The target is an acyl carrier protein from Actinomycetes.

Target sequence: MSDVLTRLAQIISEVVGPDFLLDVEITRETTFSDDLGLESIEFVALADKLRAHYDVDLVGFLADMDIDEIMAMSVGRLADHIEMAAARG

Starting minibinder sequence: SLTLLEVLKFVVKIIEEYVARGDKEEALKKAKKDLQELKNQVSTDTAESRGIRVYIQMVKSEIGYIDPNRYLRKKREVIKSIEANQ

Predicted starting complex, target first:
């Protein structure tokens, strides 16, 4: 959903700082590690904001992923999860 | 079991100790050991607790490569935000 992707991109901007994103466009294929450089604290910050905005449990979503999976995760994959969670709520 | 907020606070203490030590190689070894001991205290019973264990493992893997002062500042900000939402 482009609306969720747009909102998620805004939340990510808040987490990493908007100056970081001057050279980075967030698309569905953008990855959290290779493209955005997220570290563990940014994932926790993101989880906090997603709970506030969407009532989404990112920490629980990551629970069964290994670190390599998390590092390779795209923004689009997270957007899809948010859409699924919102449809149920 | 330990909550995310409790874990974040323990992680802050571990990183503060890491920053304070003069011998960075020994400080790093101790910090990784303390993080592993913290991870061992978090259960595997729920998705949330398993996710907390993943978070601790991420901290272990990155601690030698981060700017610890920037990390501590950001983590305190996040803890403040979580406390405000409880």
């Amino acid at each position: 959903m482009s609306d969720v992707l747009t909102r998620l991109a805004q939340i990510i901007s808040e987490v990493v700082g908007p100056d970081f994103l001057l050279d980075v466009e967030i698309t569905r294929e953008t990855t959290f590690s290779d493209d955005l450089g997220l570290e563990s604290i940014e994932f926790v910050a993101l989880a906090d904001k997603l709970r506030a905005h969407y009532d989404v449990d990112l920490v629980g979503f990551l629970a069964d992923m290994d670190i390599d999976e998390i590092m390779a995760m795209s923004v689009g994959r997270l957007a899809d999860h948010i859409e699924m969670a919102a449809a149920r709520g | 079991s330990l909550t995310l907020l409790e874990v974040l606070k323990f992680v802050v203490k571990i990183i503060e100790e890491y920053v304070a030590r003069g011998d960075k190689e020994e400080a790093l070894k101790k910090a990784k050991k303390d993080l592993q001991e913290l991870k061992n205290q978090v259960s595997t019973d729920t998705a949330e607790s398993r996710g907390i264990r993943v978070y601790i493992q991420m901290v272990k893997s990155e601690i030698g490569y981060i700017d610890p002062n920037r990390y501590l500042r950001k983590k305190r900000e996040v803890i403040k935000s979580i406390e405000a939402n409880q």

Every structure and every change in binding described here is a prediction, not a measurement.

With the starting design as the parent, what happens on changing Arg50 to Trp in the binder's helix 3?

Result: Computed binding goes down sharply, and the parent stays. Arg50 lies against target Ala63 and forms a salt bridge with Asp64. Tryptophan removes the charge and adds a rigid ring, and either could explain why the mutant has no reliable docking position.

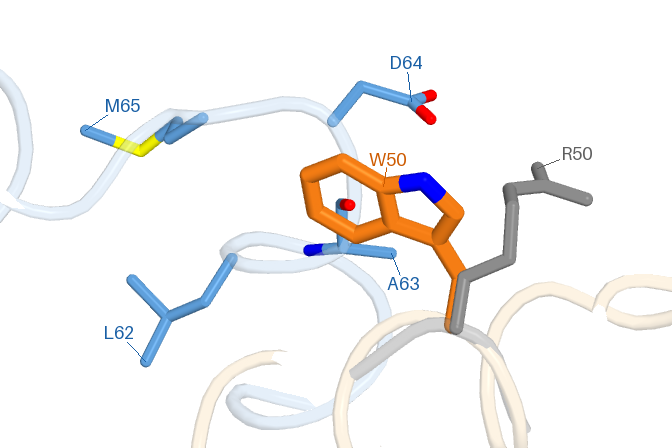
Arg50 to Trp overlaid on the parent's pose near target Ala63 and Asp64, with the old side chain gray, the new one orange and target residues blue. Each close-up shows one of several predicted models, with close polar atoms joined by dashes; a bond that most other predictions lack is treated as absent in the text.

How does the binder fare with Ala47 to Tyr in helix 3 and Ser81 to Arg in helix 4?

Result: It ranks far lower. In the parent, Ala47 rests on target Gly60, and Ser81 hydrogen-bonds to target Asp48. Both replacements are much larger and might crowd the interface, but the mutant's placement is too uncertain to tell.

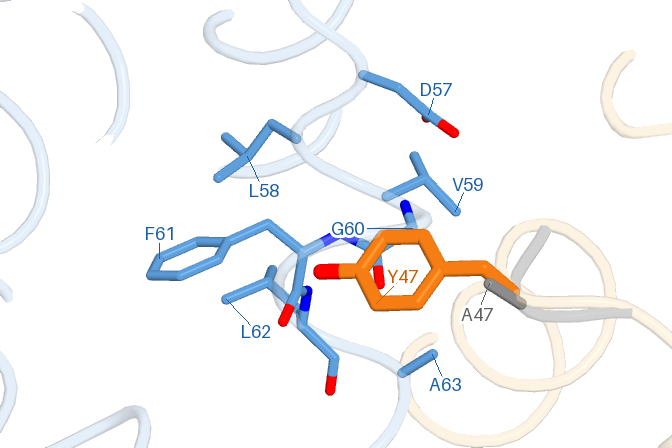
Ala47 to Tyr overlaid on the parent's pose near target Val59, Gly60 and Ala63.

What about Ala47 to Ser with Arg50 to His?

Result: The pair is expected to reduce affinity greatly, and no dependable complex emerges. Serine puts a polar group by target Gly60, while the shorter, mostly neutral histidine is unlikely to replace arginine's salt bridge to target Asp64. Either could be responsible.

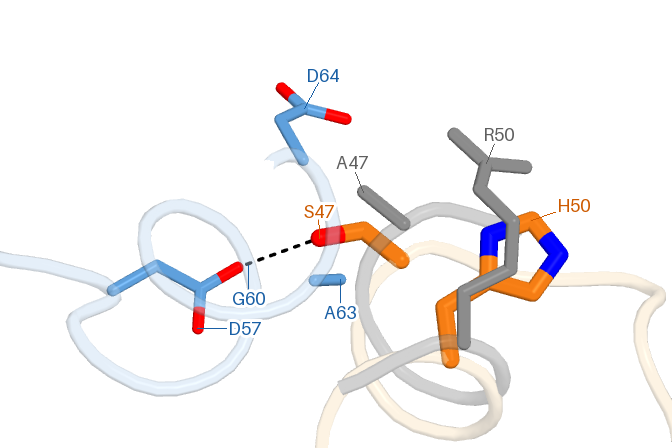
Ala47 to Ser and Arg50 to His, with target Gly60, Ala63 and Asp64.

What does Glu48 to His do in the binder's helix 3?

Result: This mutant is predicted to bind more tightly and becomes the parent. Glu48 only grazed target Val59 and Gly60. His48 hydrogen-bonds to target Asp57 and packs against both Asp57 and Val59, while binder Glu62 gains contact with target Glu39. A ring that can donate a hydrogen bond probably suits this acidic spot better than another negative charge.

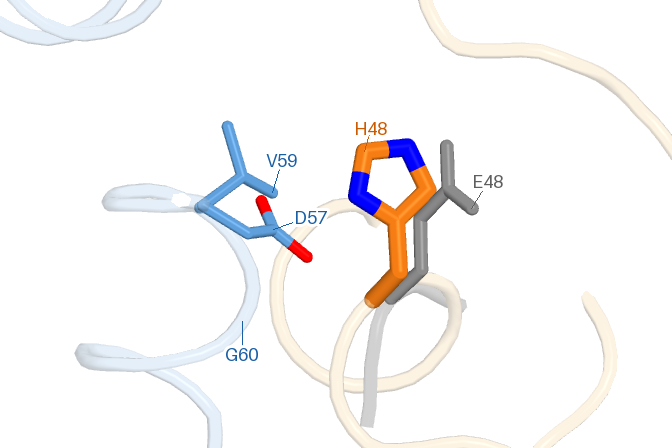
Glu48 to His, with target Asp57, Val59 and Gly60.

What follows from shortening Glu62 to Asp in helix 3?

Result: Computed binding falls steeply. Aspartate keeps the hydrogen bonds to the side chain and backbone of target Ser40, but no longer packs on Ser40 or Glu39. Binder Lys74 gains a salt bridge to target Glu42, yet it and Lys75 lose contact with target Ile41, and binder Ala47 leaves target Gly60. The shorter side chain may hold its hydrogen bonds only by shifting the binder.

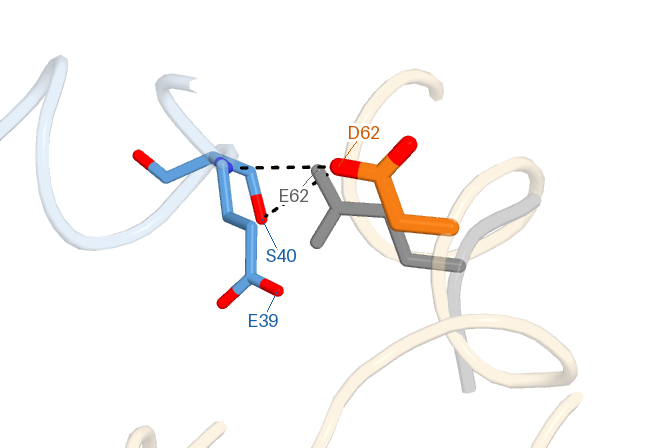
Glu62 to Asp, with target Glu39 and Ser40.

How do His48 to Glu and Tyr55 to Phe, both in helix 3, compare with the parent?

Result: The mutant ranks much lower. Glu48 gives up the hydrogen bond to target Asp57 and only brushes Val59. Phe55 still covers target Ser40 and Val44, while binder Leu8 moves from Val44 to Ile41. Undoing the histidine gain is the likelier cause.

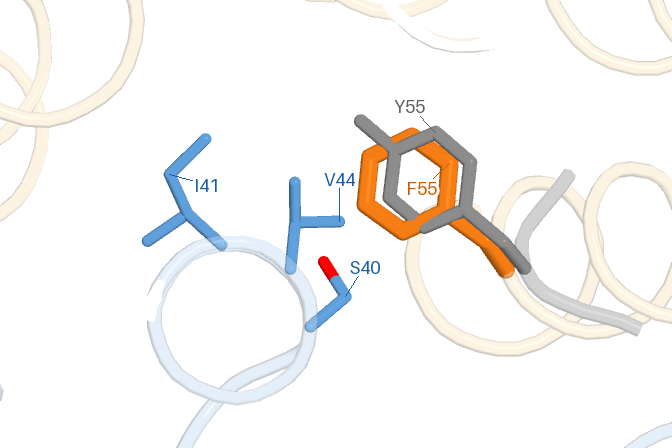
Tyr55 to Phe, with target Ser40, Ile41 and Val44.

What is the effect of Tyr55 to Ser with Ser81 to Asp?

Result: Binding is predicted to be far weaker, with no trustworthy pose. Serine removes the ring that covered target Ser40 and Val44, and aspartate brings a negative charge toward target Asp48, formerly a hydrogen-bond partner. Lost packing and repulsion are both plausible.

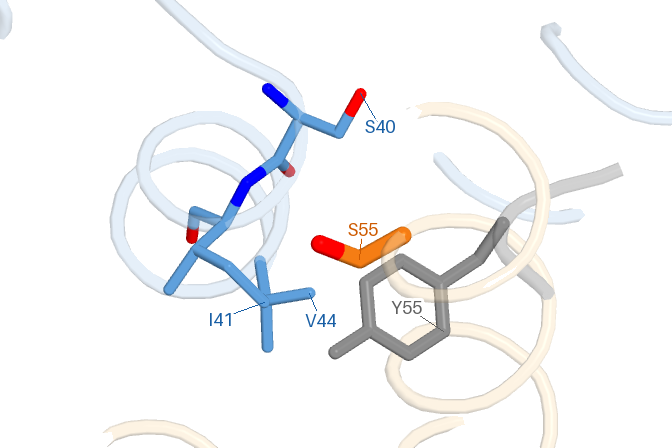
Tyr55 to Ser, with target Ser40, Ile41 and Val44.

What happens with Gly51 to Leu and Gln57 to Arg in the binder's helix 3?

Result: Computed binding drops a long way, and the docking becomes uncertain. Gly51 sits just within reach of target Val59 and Ala63, where a leucine may not fit. Arginine also adds charge where Gln57 lay against the nonpolar target Ile67. The two effects cannot be separated.

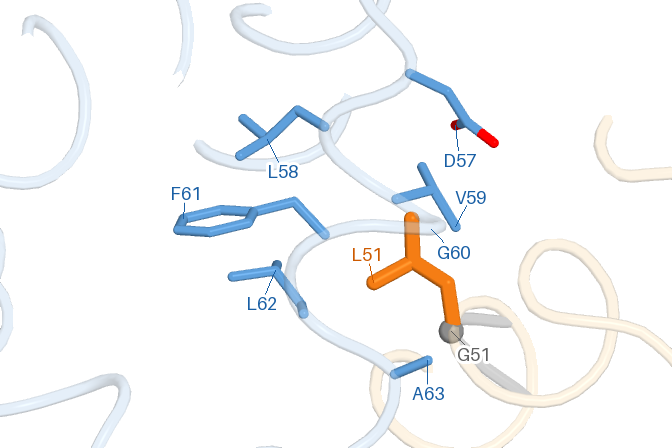
Gly51 to Leu overlaid on the parent's pose near target Val59, Gly60 and Ala63.

How does Ala47 to Lys fare alongside His48 to Glu?

Result: The mutant ranks lower. Lys47 stays on target Gly60 and adds a salt bridge to Asp64, and binder Lys74 pairs with target Glu42. However, Glu48 loses the hold on target Asp57, binder Met58 leaves target Ile67, and binder Glu62 leaves target Glu39. The new charge pairs apparently do not make up for these losses.

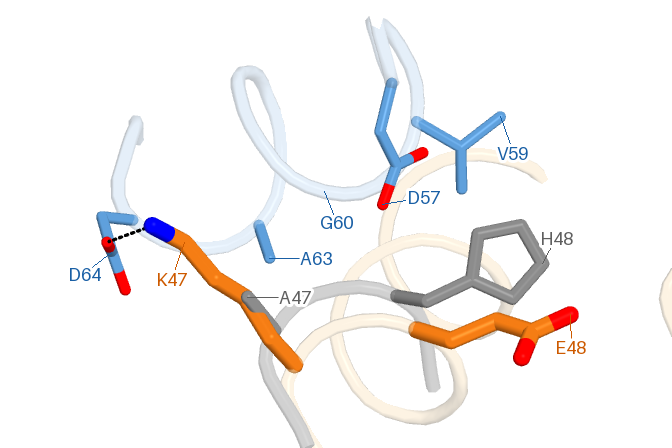
Ala47 to Lys and His48 to Glu, with target Asp57, Val59, Gly60 and Asp64.

What does Tyr55 to Phe do on its own?

Result: Computed binding is essentially unchanged, and the parent stays. Either ring packs on target Ser40 and Val44, so the hydroxyl seems dispensable. This also points to His48 to Glu as the main cost when the two changes came together.

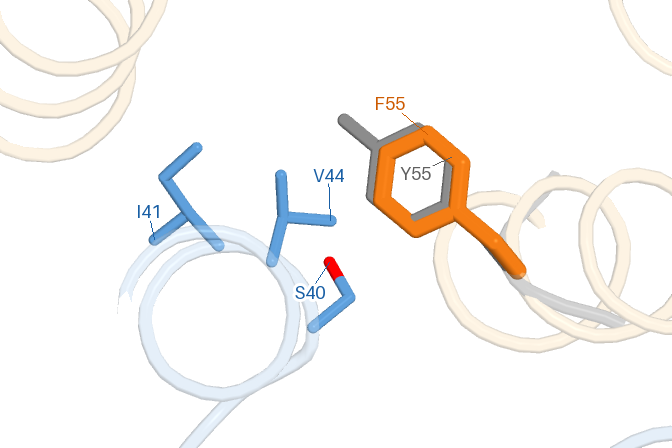
Tyr55 to Phe alone, with target Ser40, Ile41 and Val44.

What about the binder's Val59 to Ile, in helix 3?

Result: The change is expected to reduce affinity severely. Both side chains make only glancing contact with target Ser40, though neighboring Met58 loses its packing on target Ile67. The contacts do not explain so large a drop.

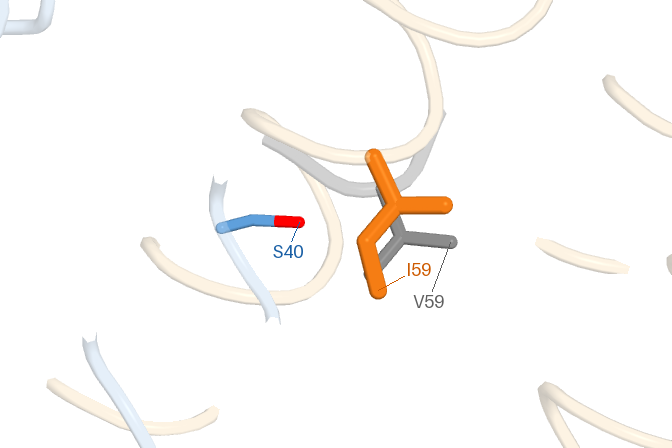
Binder Val59 to Ile, with target Ser40.

How does the binder respond to Ser61 to Gly with Glu62 to Tyr?

Result: It ranks far lower and cannot be placed with confidence. Ser61 hardly reached target Ile67, but glycine can destabilize a helix. Tyrosine removes the carboxylate that hydrogen-bonded to target Ser40. Both changes could contribute.

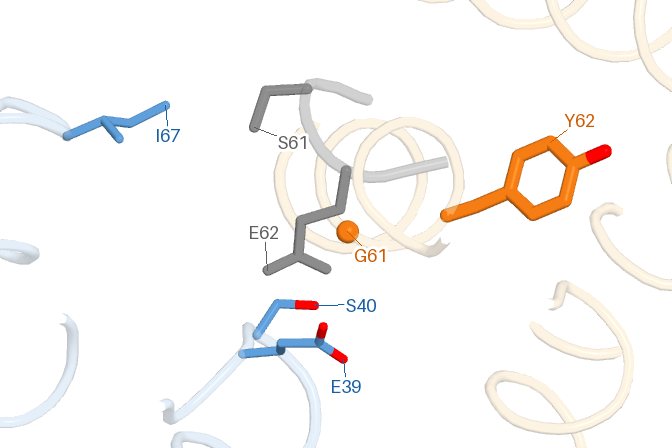
Ser61 to Gly and Glu62 to Tyr overlaid on the parent's pose, with target Glu39, Ser40 and Ile67.

What comes of Val54 to Phe and Gln57 to Phe in helix 3?

Result: The mutant is predicted to bind much more weakly, without a convincing pose. Val54 packs on target Ala63 and Gln57 on target Ile67. Although those partners are nonpolar, the space may be too shallow for one or both rings.

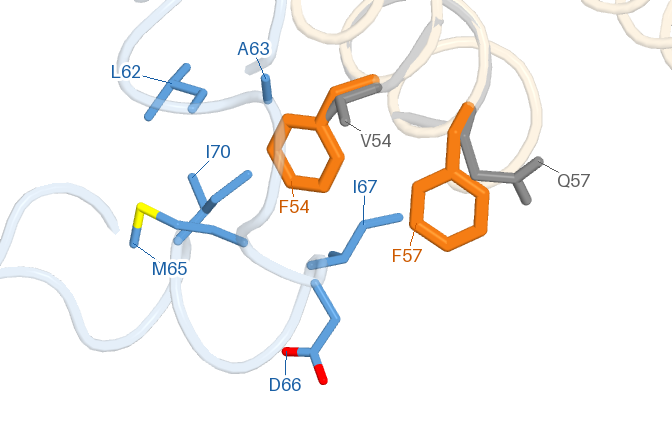
Val54 to Phe and Gln57 to Phe overlaid on the parent's pose near target Ala63, Ile67 and Ile70.

What is the effect of Leu4 to Arg in helix 1?

Result: Computed binding goes down heavily, and no reliable complex is found. Leu4 only skims target Val44 and Val59, so little direct contact is at stake. A charge may be unwelcome beside these valines, or may disturb the binder's own packing.

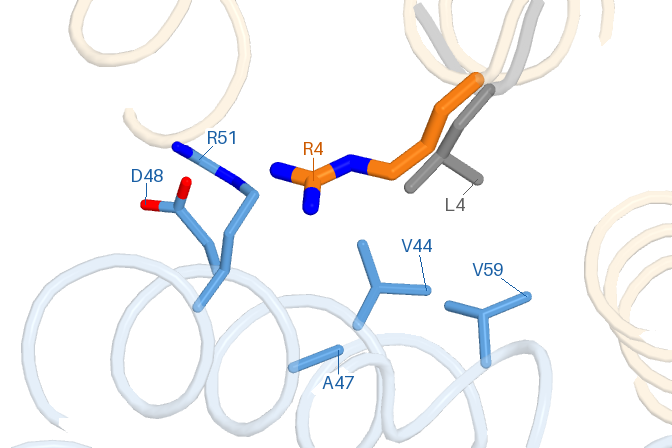
Leu4 to Arg overlaid on the parent's pose near target Val44, Asp48, Arg51 and Val59.

What happens on changing Ser61 to Trp in helix 3?

Result: The mutant ranks about level with the parent, which is kept. Slight contact with target Ile67 gives way to equally slight contact with Met71, suggesting an edge position with room to spare. Binder Met58 leaves target Ile67 here too, so that loss alone is unlikely to explain the Val59 to Ile outcome.

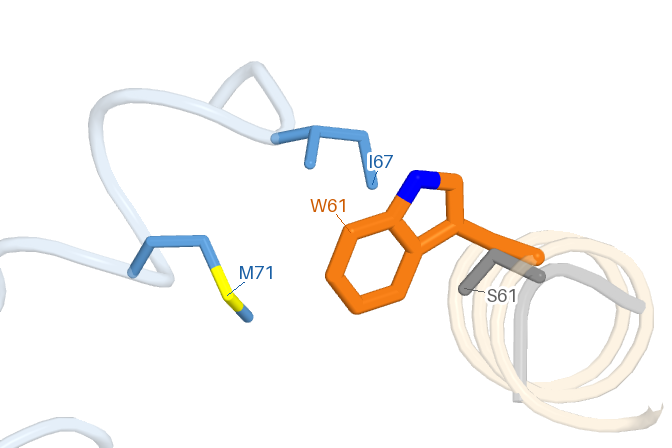
Ser61 to Trp, with target Ile67 and Met71.

How do His48 to Arg and Glu62 to Pro fare together?

Result: They are expected to reduce affinity drastically, and the pose is uncertain. Arginine could pair with target Asp57 but may not fit as histidine does. Proline removes the side chain that bonded to target Ser40 and may distort helix 3. Neither change is isolated here.

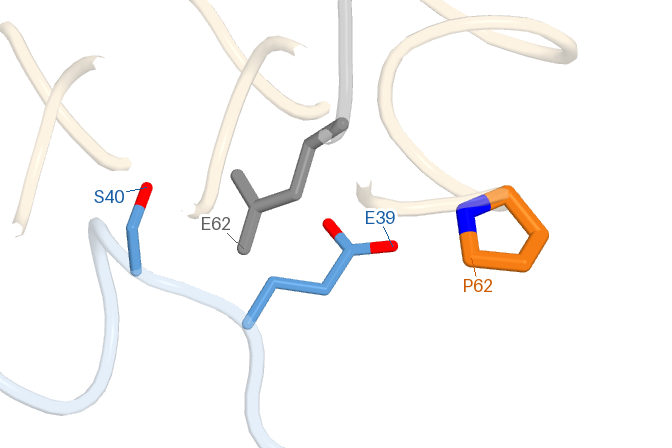
Glu62 to Pro overlaid on the parent's pose, with target Glu39 and Ser40.

What about Tyr55 to Phe with Glu62 to Phe?

Result: Predicted binding is far weaker, with no settled docking position. Since Phe55 alone was neutral, Phe62 is the likely cause. Its bulky ring cannot make glutamate's hydrogen bonds to target Ser40.

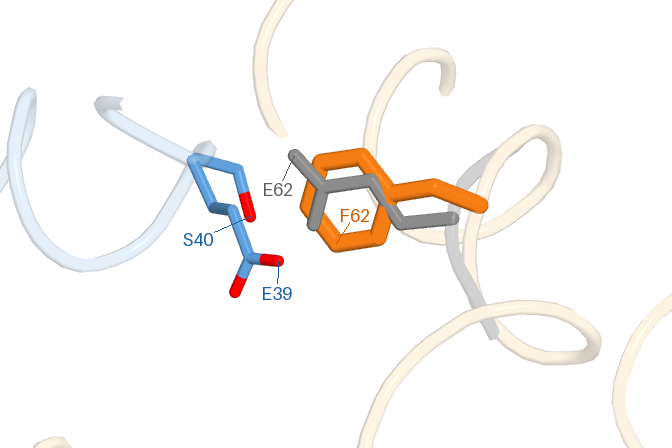
Glu62 to Phe overlaid on the parent's pose, with target Glu39 and Ser40.

What follows from Arg21 to Leu in a binder loop and Lys75 to Leu in helix 4?

Result: Computed binding goes up, and this mutant becomes the parent. Position 21 has no lasting target contact before or after. Leu75 packs on target Ile41 as lysine did, plausibly as a better nonpolar match, though the changes were not tried separately. Binder Lys74 gains a salt bridge to target Glu42, while binder Val78 and Ile82 lose contact with target Ile41 and Asp48, respectively.

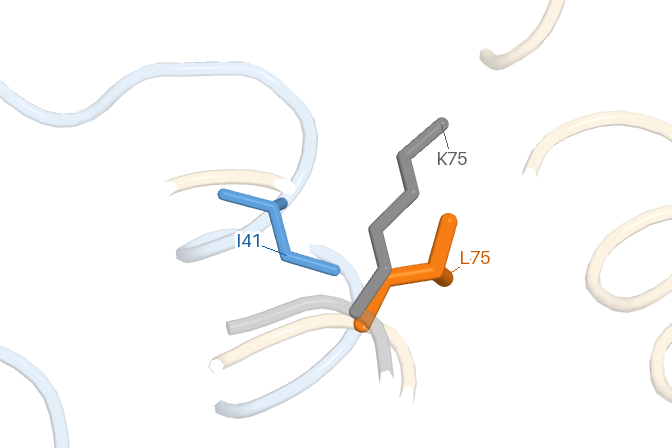
Lys75 to Leu, with target Ile41.

What does Gln57 to Glu do in the binder's helix 3?

Result: Predicted affinity holds steady, and the parent stays. Glu57 makes less contact with target Ile67, while binder Lys74 packs on target Glu42 and binder Val78 returns to target Ile41. These shifts may offset each other.

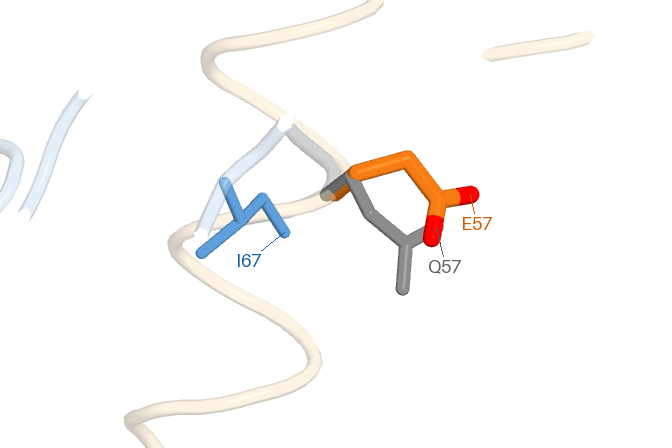
Gln57 to Glu, with target Ile67.

The best design carries Glu48 to His, Arg21 to Leu and Lys75 to Leu. It ranks far higher than the start, and its interface is predicted with confidence.

Final sequence: SLTLLEVLKFVVKIIEEYVALGDKEEALKKAKKDLQELKNQVSTDTAHSRGIRVYIQMVKSEIGYIDPNRYLRKLREVIKSIEANQ

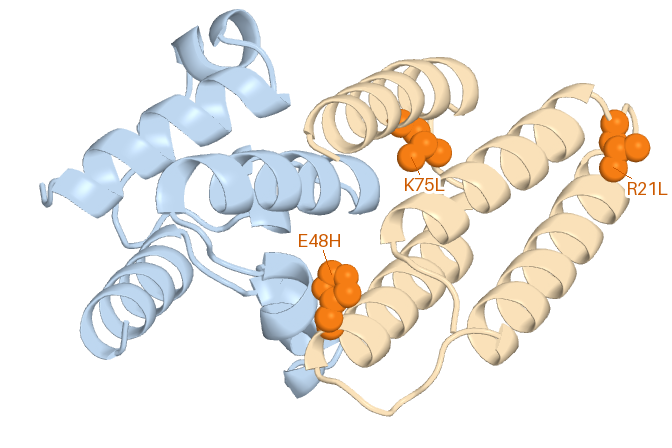
The final complex, with the target pale blue, the binder pale orange and the side chains that differ from the start as orange spheres.

The predictions favor a binder that engages target Ser40 closely. Binder position 62 does best as glutamate, which both hydrogen-bonds and packs there. Tyr71 adds hydrogen bonding, and position 55 takes either tyrosine or phenylalanine across target Ser40 and Val44.

The target's nonpolar surface is met by nonpolar binder side chains: Leu8 on Val44, Leu75 on Ile41, Val78 on Ala45, and Met58 on Phe43, Ile67 and Ile70. Its acidic residues are met by donors and positive charges: binder His48 at Asp57, Ser81 at Asp48, Arg70 at Glu39 and Glu42, and Lys74 at Glu42. Lys74 also bonds to the backbone of target Val15.

In the binder, the predictions argue against glutamate at 48, shortening or otherwise replacing Glu62, and the changes Arg50 to Trp, Leu4 to Arg and Val59 to Ile. Large rings or leucine at 47, 51 and 54, facing target Gly60 and Ala63, also look risky, although that evidence comes only from paired changes. Positions 57 and 61 accept glutamate and tryptophan, respectively, with no predicted gain.